Scientist: The target is a cyanobacterial anti-sigma factor antagonist. Its sequence is: MLTNLASPEISLVRLQGEFNASNAAALQTQLTSVVQSSIPSTVLVDMEKVNFLDSAGLMALVSAMSLAHRLNRRFSLCGVSPSIRIIFEITQLDRVFELFETRAEFEALLS

The starting binder, a 70-residue minibinder, is: SSSSSRFREFARYFRSPGVGDRFRERFRDFIERARDDDDDDLRRILRAFAPDLDALHAAILSFFSDDDDE

Modelled complex:
């Protein structure tokens, strides 16, 4: 029996609303729990319904991505609004985050 | 892997002298552009980041530090 050893499984996290200091810790816990899953998978965070992100929210994403890197697991974002994407450009975190316009674009690159 | 190399290269770049000043300068430049832009969402987000620039720079550094650096 042959299985796909390059584990193509996607752990999808759909976020919505605003992320700030009041909920950044919960966001970080949710994301790191998914990244630490016993089943190796690519983590895809869908931000299509996220309309606000401050420094606390950003650092929750950075923390999760850094953990995924240490565990050799792919961590990607999709649906980042144009306004939020500017923050990634300012910090140059777009050099280390994988950013896709849509989930479909991410999935198309898996094939 | 190439992912590990990309992280290490970014960490080395981000720790280099003057990057903190360029980070603050780049942020200020975008705030100036946002003042002339009709994008209220961008202005709201930038305003939320403005008071935390030094802390944000330090926090990002902590996640991308190279353990081999002295």
């Amino acid at each position: 029996m042959l299985t796909n050893l390059a584990s193509p499984e996607i752990s999808l996290v759909r976020l919505q609303g605003e992320f700030n200091a009041s909920n950044a810790a919960a966001l970080q816990t949710q994301l790191t729990s998914v990244v630490q899953s016993s089943i190796p998978s690519t983590v895809l965070v869908d931000m299509e319904k996220v309309n606000f992100l401050d420094s606390a929210g950003l650092m929750a994403l950075v923390s999760a991505m850094s953990l995924a890197h240490r565990l050799n697991r792919r961590f990607s974002l999709c649906g980042v609004s144009p306004s939020i994407r500017i923050i990634f450009e300012i910090t140059q975190l777009d050099r280390v985050f994988e950013l896709f316009e849509t989930r479909a674009e991410f999935e198309a690159l898996l094939s | 892997s190439s992912s590990s190399s990309r992280f290490r290269e970014f960490a080395r770049y981000f720790r280099s002298p003057g990057v903190g000043d360029r980070f603050r300068e780049r942020f200020r430049d975008f705030i100036e552009r946002a003042r002339d832009d009709d994008d209220d969402d961008l202005r709201r987000i930038l305003r939320a980041f403005a008071p935390d620039l030094d802390a944000l720079h330090a926090a990002i550094l902590s996640f991308f530090s190279d353990d081999d650096d002295e």

Where does it sit?

Colleague: Its four helices cover a largely hydrophobic site on the target, spanning helical residues from S55 to H69 and S83 to V96, plus nearby loop residues such as E18 and F52. All structures and binding effects here are a model's predictions, presumably reasonable but not measured.

Scientist: Take that binder as the parent sequence. How is binding affected by R44E+L56F?

Colleague: Negatively, the model predicts, and it can no longer place the binder with confidence. R44 forms a salt bridge with target E18, while L56 rests against target L58 and M59. Charge repulsion or crowding could be responsible.

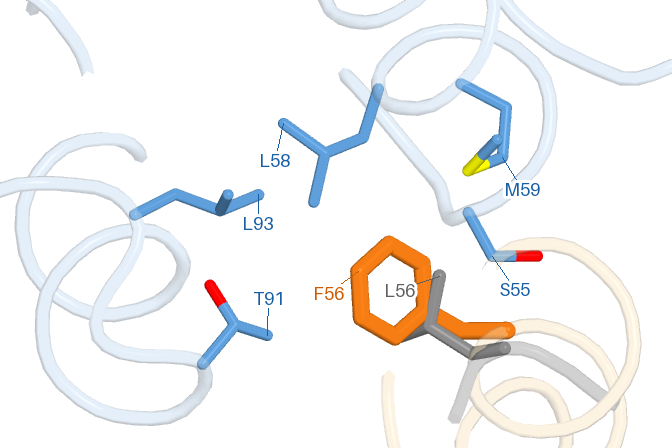
L56F near target L58 and M59, with the old side chain gray, the new one orange and target residues blue. Here and below, any dashes link polar atoms that lie close in one sampled model; only those that persist from model to model count as bonds in the text.

Scientist: Is binding preserved, improved or reduced following S3R+L42A?

Colleague: Improved, by prediction, so this mutant becomes the parent sequence. S3 only grazes target H69, whereas the longer R3 reaches target R74. In helix 3, A42 trades leucine's packing against target S83 and I86 for a backbone hydrogen bond to S83. A smaller side chain may let the helix approach more closely, though either substitution could be responsible.

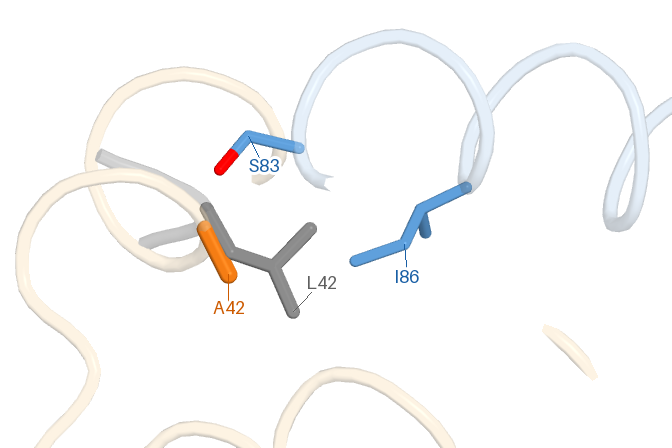
L42A beside target S83 and I86.

Scientist: Is D52E+D67I likely to gain or lose affinity?

Colleague: It is predicted to gain, and we keep both substitutions. In the parent sequence, loop residue D52 has no lasting contact, and the longer E52 just reaches target S55. Position 67 has no steady partner either way, although binder F64 picks up target L93. These small shifts don't clearly explain the gain.

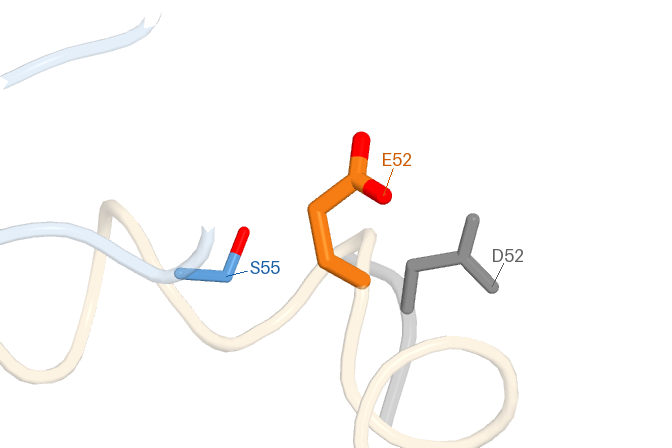
D52E beside target S55.

Scientist: Tighter or looser binding after Y13F+L46F?

Colleague: Much looser, in the prediction. F13 lacks tyrosine's hydroxyl but still lies against target Q92 and R95. F46 presses on target I86 and I87, which leucine only brushes. Binder R26 loses its hydrogen bond to the backbone of target I90, so the added bulk may shift the helices.

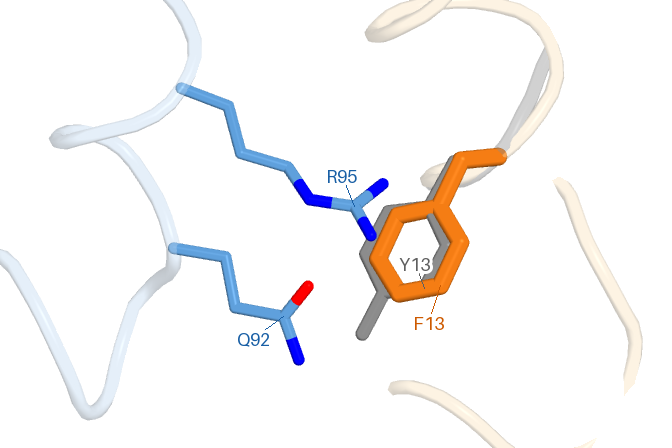
Y13F beside target Q92 and R95.

Scientist: Rate Y13L+A59D: helps, hurts or neutral?

Colleague: It is predicted to hurt badly. L13 gives up tyrosine's packing on target Q92 and hardly reaches R95. In helix 4, D59 puts a charge against target M59, where alanine offers a methyl group. Shielding a carboxylate from water is usually costly, so both substitutions are suspects.

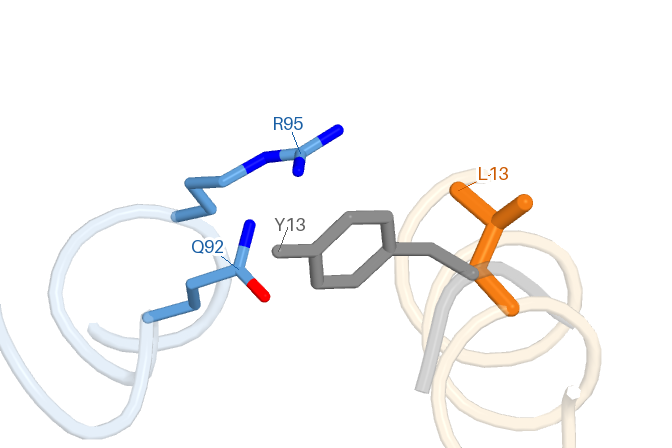
Y13L beside target Q92 and R95.

Scientist: Does R6M+D41N compromise binding relative to the parent sequence?

Colleague: Yes, severely, according to the model. R6 lies along target R95 and V96, and methionine keeps only a faint touch. D41 skims target S83, while N41 hydrogen-bonds to the backbone of target N51. Binder R3 also loses target N72 and R74, suggesting that the start of helix 1 loosens.

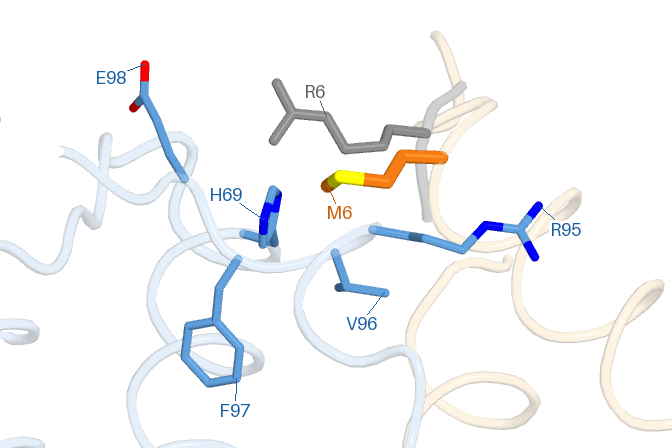
R6M near target R95, V96 and E98.

Scientist: What does R28K+F63V do to binding?

Colleague: The predicted effect is positive, and this is the new parent sequence. Position 28 has no steady target contact as either residue. F63 spreads across target M59, V62, S63 and S66, whereas V63 touches only V62, and binder F7 gains target V96. The ring seems dispensable, but the contacts leave the gain unexplained.

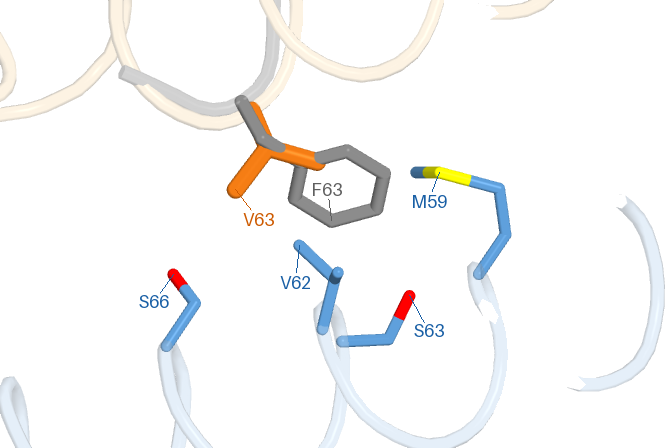
F63V near target M59, V62, S63 and S66.

Scientist: Does F23Y+D41S preserve, improve or reduce binding?

Colleague: It greatly reduces predicted binding. In helix 2, F23 contacts target I90 and T91, but tyrosine keeps only T91. Position 41 skims target S83 either way, and binder Y13 loses target R95. Perhaps a rigid ring lengthened by a hydroxyl fits poorly here.

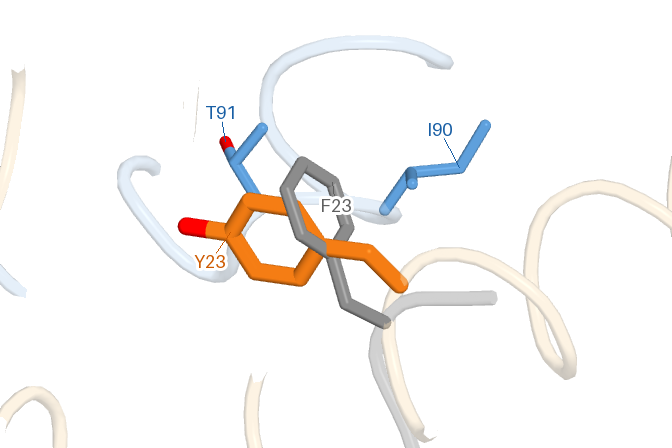
F23Y beside target I90 and T91.

Scientist: Would you expect F27H+F30Y to gain or lose affinity?

Colleague: Neither; predicted affinity holds, and the parent sequence stays. H27 covers target I90 as phenylalanine does. Y30 keeps the packing on target I86, E89 and I90 and adds a hydrogen bond to E89. This patch appears to tolerate polar rings, with no net reward.

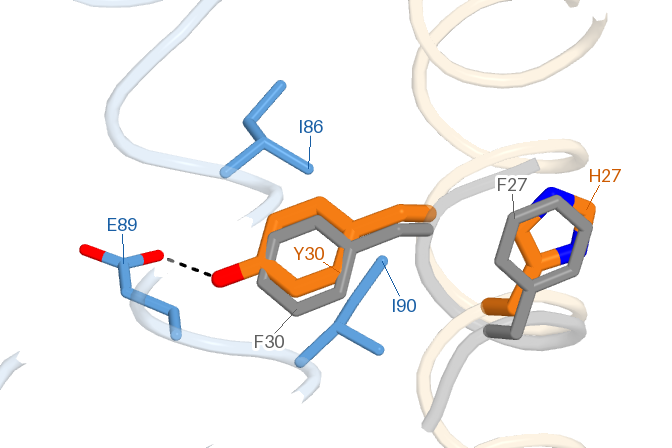
F30Y and F27H against target I86, E89 and I90.

Scientist: And F23Q+F30A, tighter or looser?

Colleague: Tighter, the model says, so both are carried forward. Q23 retains phenylalanine's contacts with target I90 and T91. A30 lets go of target I86 and E89 but keeps I90, and binder R26 gains a hydrogen bond to E89's backbone. Removing two rings may let helix 2 settle better.

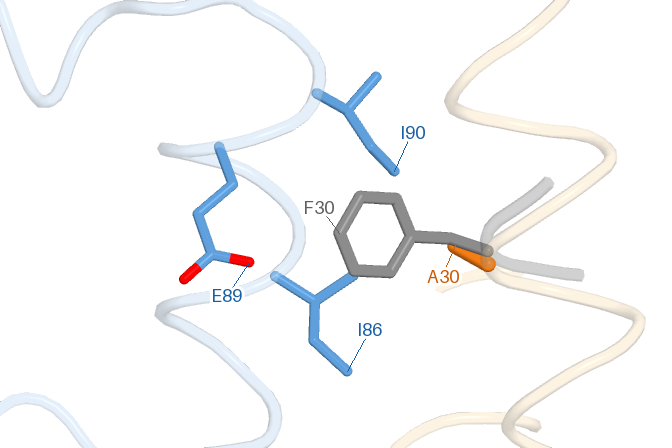
F30A near target I86, E89 and I90.

Scientist: Does L46F+F49T help, hurt or make no difference?

Colleague: It hurts, by prediction. F49 spans target L53, D54, S55, L58 and I87, while little threonine only grazes D54, S55 and I87. F46 packs more fully than leucine against target I86 and I90, yet binder A42 loses its hydrogen bond to target S83. Bulk at 46 apparently cannot replace bulk at 49.

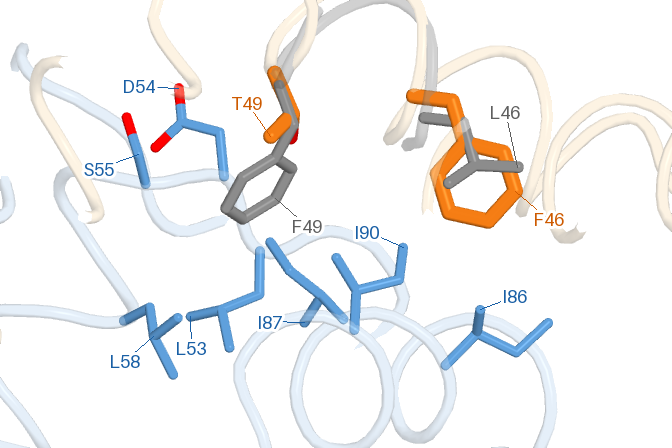
F49T and L46F near target L53, S55, L58, I87 and I90.

Scientist: Is binding compromised by R3Y+R6W?

Colleague: Yes, the model expects weaker binding. Y3 leaves target R74 for H69, and W6 also meets H69, keeping target V96 but dropping R95. Rigid rings may follow this polar edge less well than flexible arginines do.

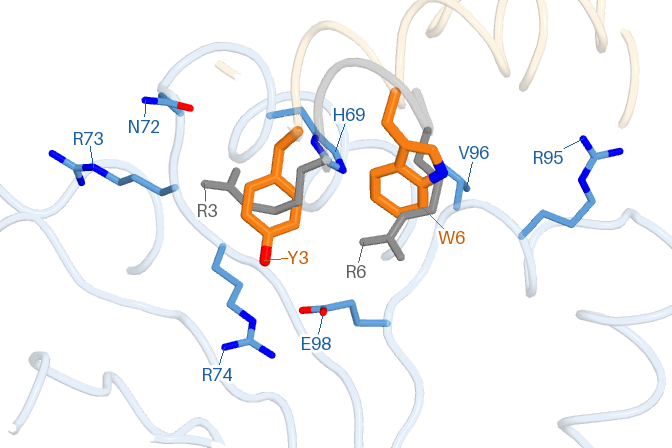
R3Y and R6W near target H69, R74, R95 and V96.

Scientist: How does A42I+L56N affect binding?

Colleague: Negatively, in the model. I42 packs against target S83 and I86, as the original leucine does, but forfeits alanine's backbone hydrogen bond. N56 abandons target L58 and M59 to hydrogen-bond with S55, probably a poor exchange for hydrophobic cover.

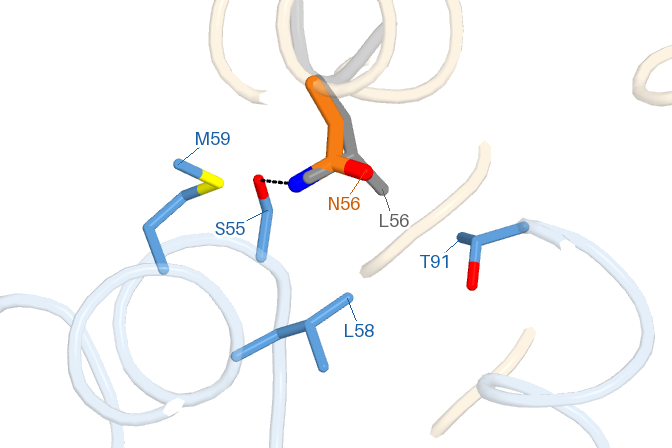
L56N near target S55, L58 and M59.

Scientist: With A30G+F49L, is binding preserved, improved or reduced?

Colleague: Preserved, as predicted, and we stay with the parent sequence. G30 loses alanine's contact with target I90. L49 gives up phenylalanine's broad footprint but holds target I87 and reaches I90, while binder R33 gains a salt bridge to target E89. These changes may offset one another.

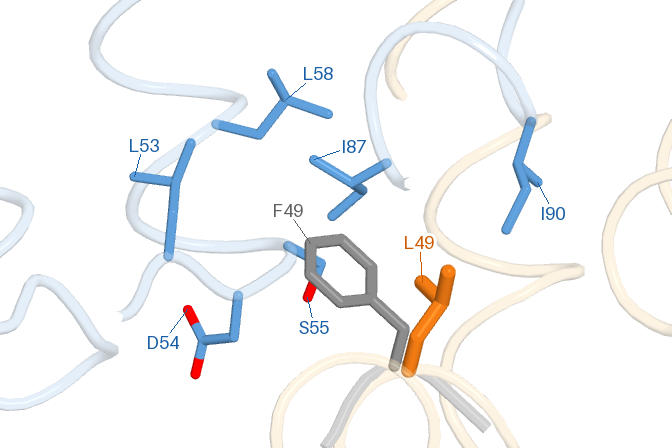
F49L near target L53, L58, I87 and I90.

Scientist: Assess R6Y+D41E: a gain or a loss in affinity?

Colleague: A predicted loss. Y6 only brushes target R95 and V96, where arginine packs. E41 leans more firmly on target S83 than aspartate does, but binder R26 loses its hydrogen bonds to the backbone of target E89 and I90, which may outweigh that.

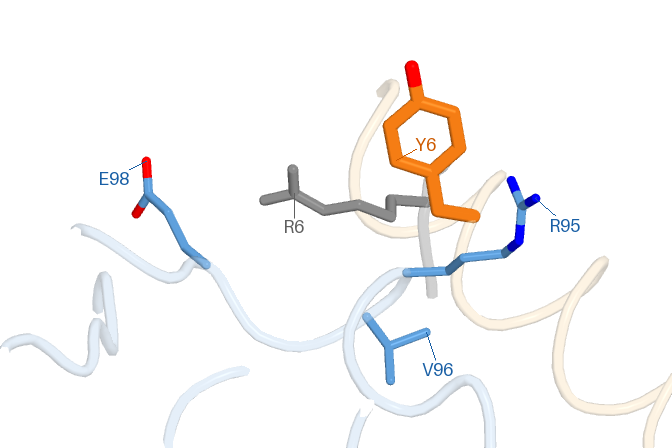
R6Y near target R95, V96 and E98.

Scientist: Is F10L+R26E tighter or looser?

Colleague: Far looser, by prediction. L10 keeps phenylalanine's partners, target Q92, L93 and V96. E26 still touches target I90, but loses Q92 and both backbone hydrogen bonds. A carboxylate cannot donate to carbonyl oxygens and may repel target E89, making R26E the likelier cause, though it isn't isolated.

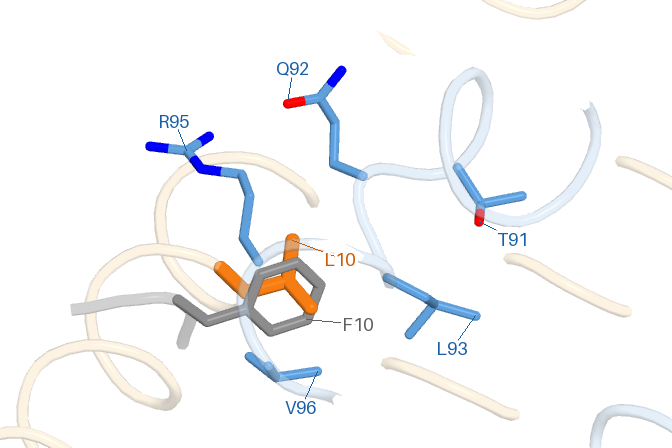
F10L beside target Q92, L93 and V96.

Scientist: How do you rate R6Y+A42K?

Colleague: It hurts predicted binding. Y6 loses arginine's contact with target R95 and scarcely meets V96. K42 rests against target S83 without alanine's backbone hydrogen bond, and binder R26 again loses its bond to target I90. Neither larger residue seems to repay what it displaces.

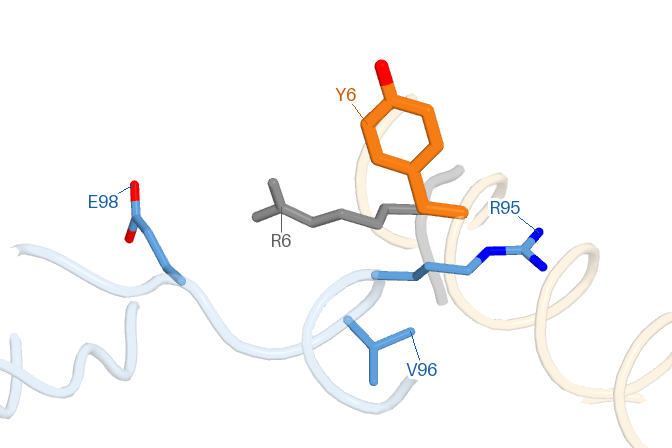
R6Y beside target R95 and V96.

Scientist: Which design comes out best overall?

Colleague: The one carrying S3R+F23Q+R28K+F30A+L42A+D52E+F63V+D67I, with a confidently modelled interface and far better predicted binding than the start. Its sequence is: SSRSSRFREFARYFRSPGVGDRQRERFKDAIERARDDDDDDARRILRAFAPELDALHAAILSVFSDIDDE

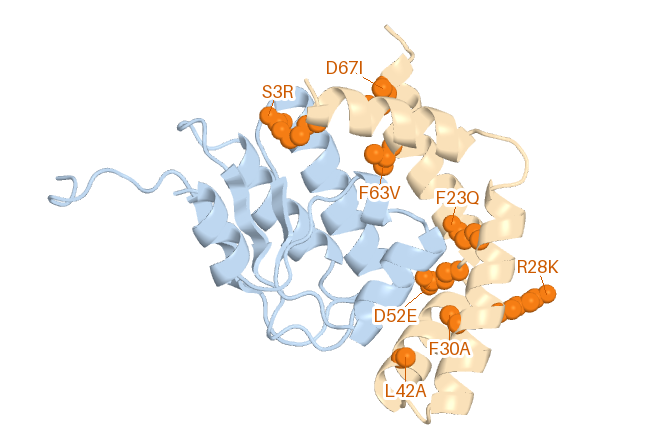
The final complex, with the target pale blue, the binder pale orange and side chains that differ from the start as orange spheres.

Scientist: So what does this target want from a binder?

Colleague: Substitutions come in pairs, so individual preferences are inferences. The predictions favor a hydrophobic center: binder I45 and F49 over target F52, L58 and I87 between them, L56 and A59 against target M59, and I60 on target T91 and L93. Leucine appears tolerable at 49. Binder F7 and F10 cover target V96, with Y13 beside target Q92 and R95.

Around that center, they favor arginines: binder R26 donating hydrogen bonds to the backbone of target E89 and I90, R44 pairing with target E18, and R3 and R6 lying along the edge. Binder E52 hydrogen-bonds to target S55 in the final model. More bulk isn't automatically better, since the favored design has alanine at 30 and 42, valine at 63 and flexible glutamine at 23.

The predictions argue against acidic residues at binder positions 26, 44 and 59, polar ones at 49 and 56, and phenylalanine at 46 or 56. Every mutant that replaces R6, Y13 or D41 also fares worse. Be wary of new contacts that come at the expense of R26's backbone hydrogen bonds, since losing one often accompanies weaker predicted binding.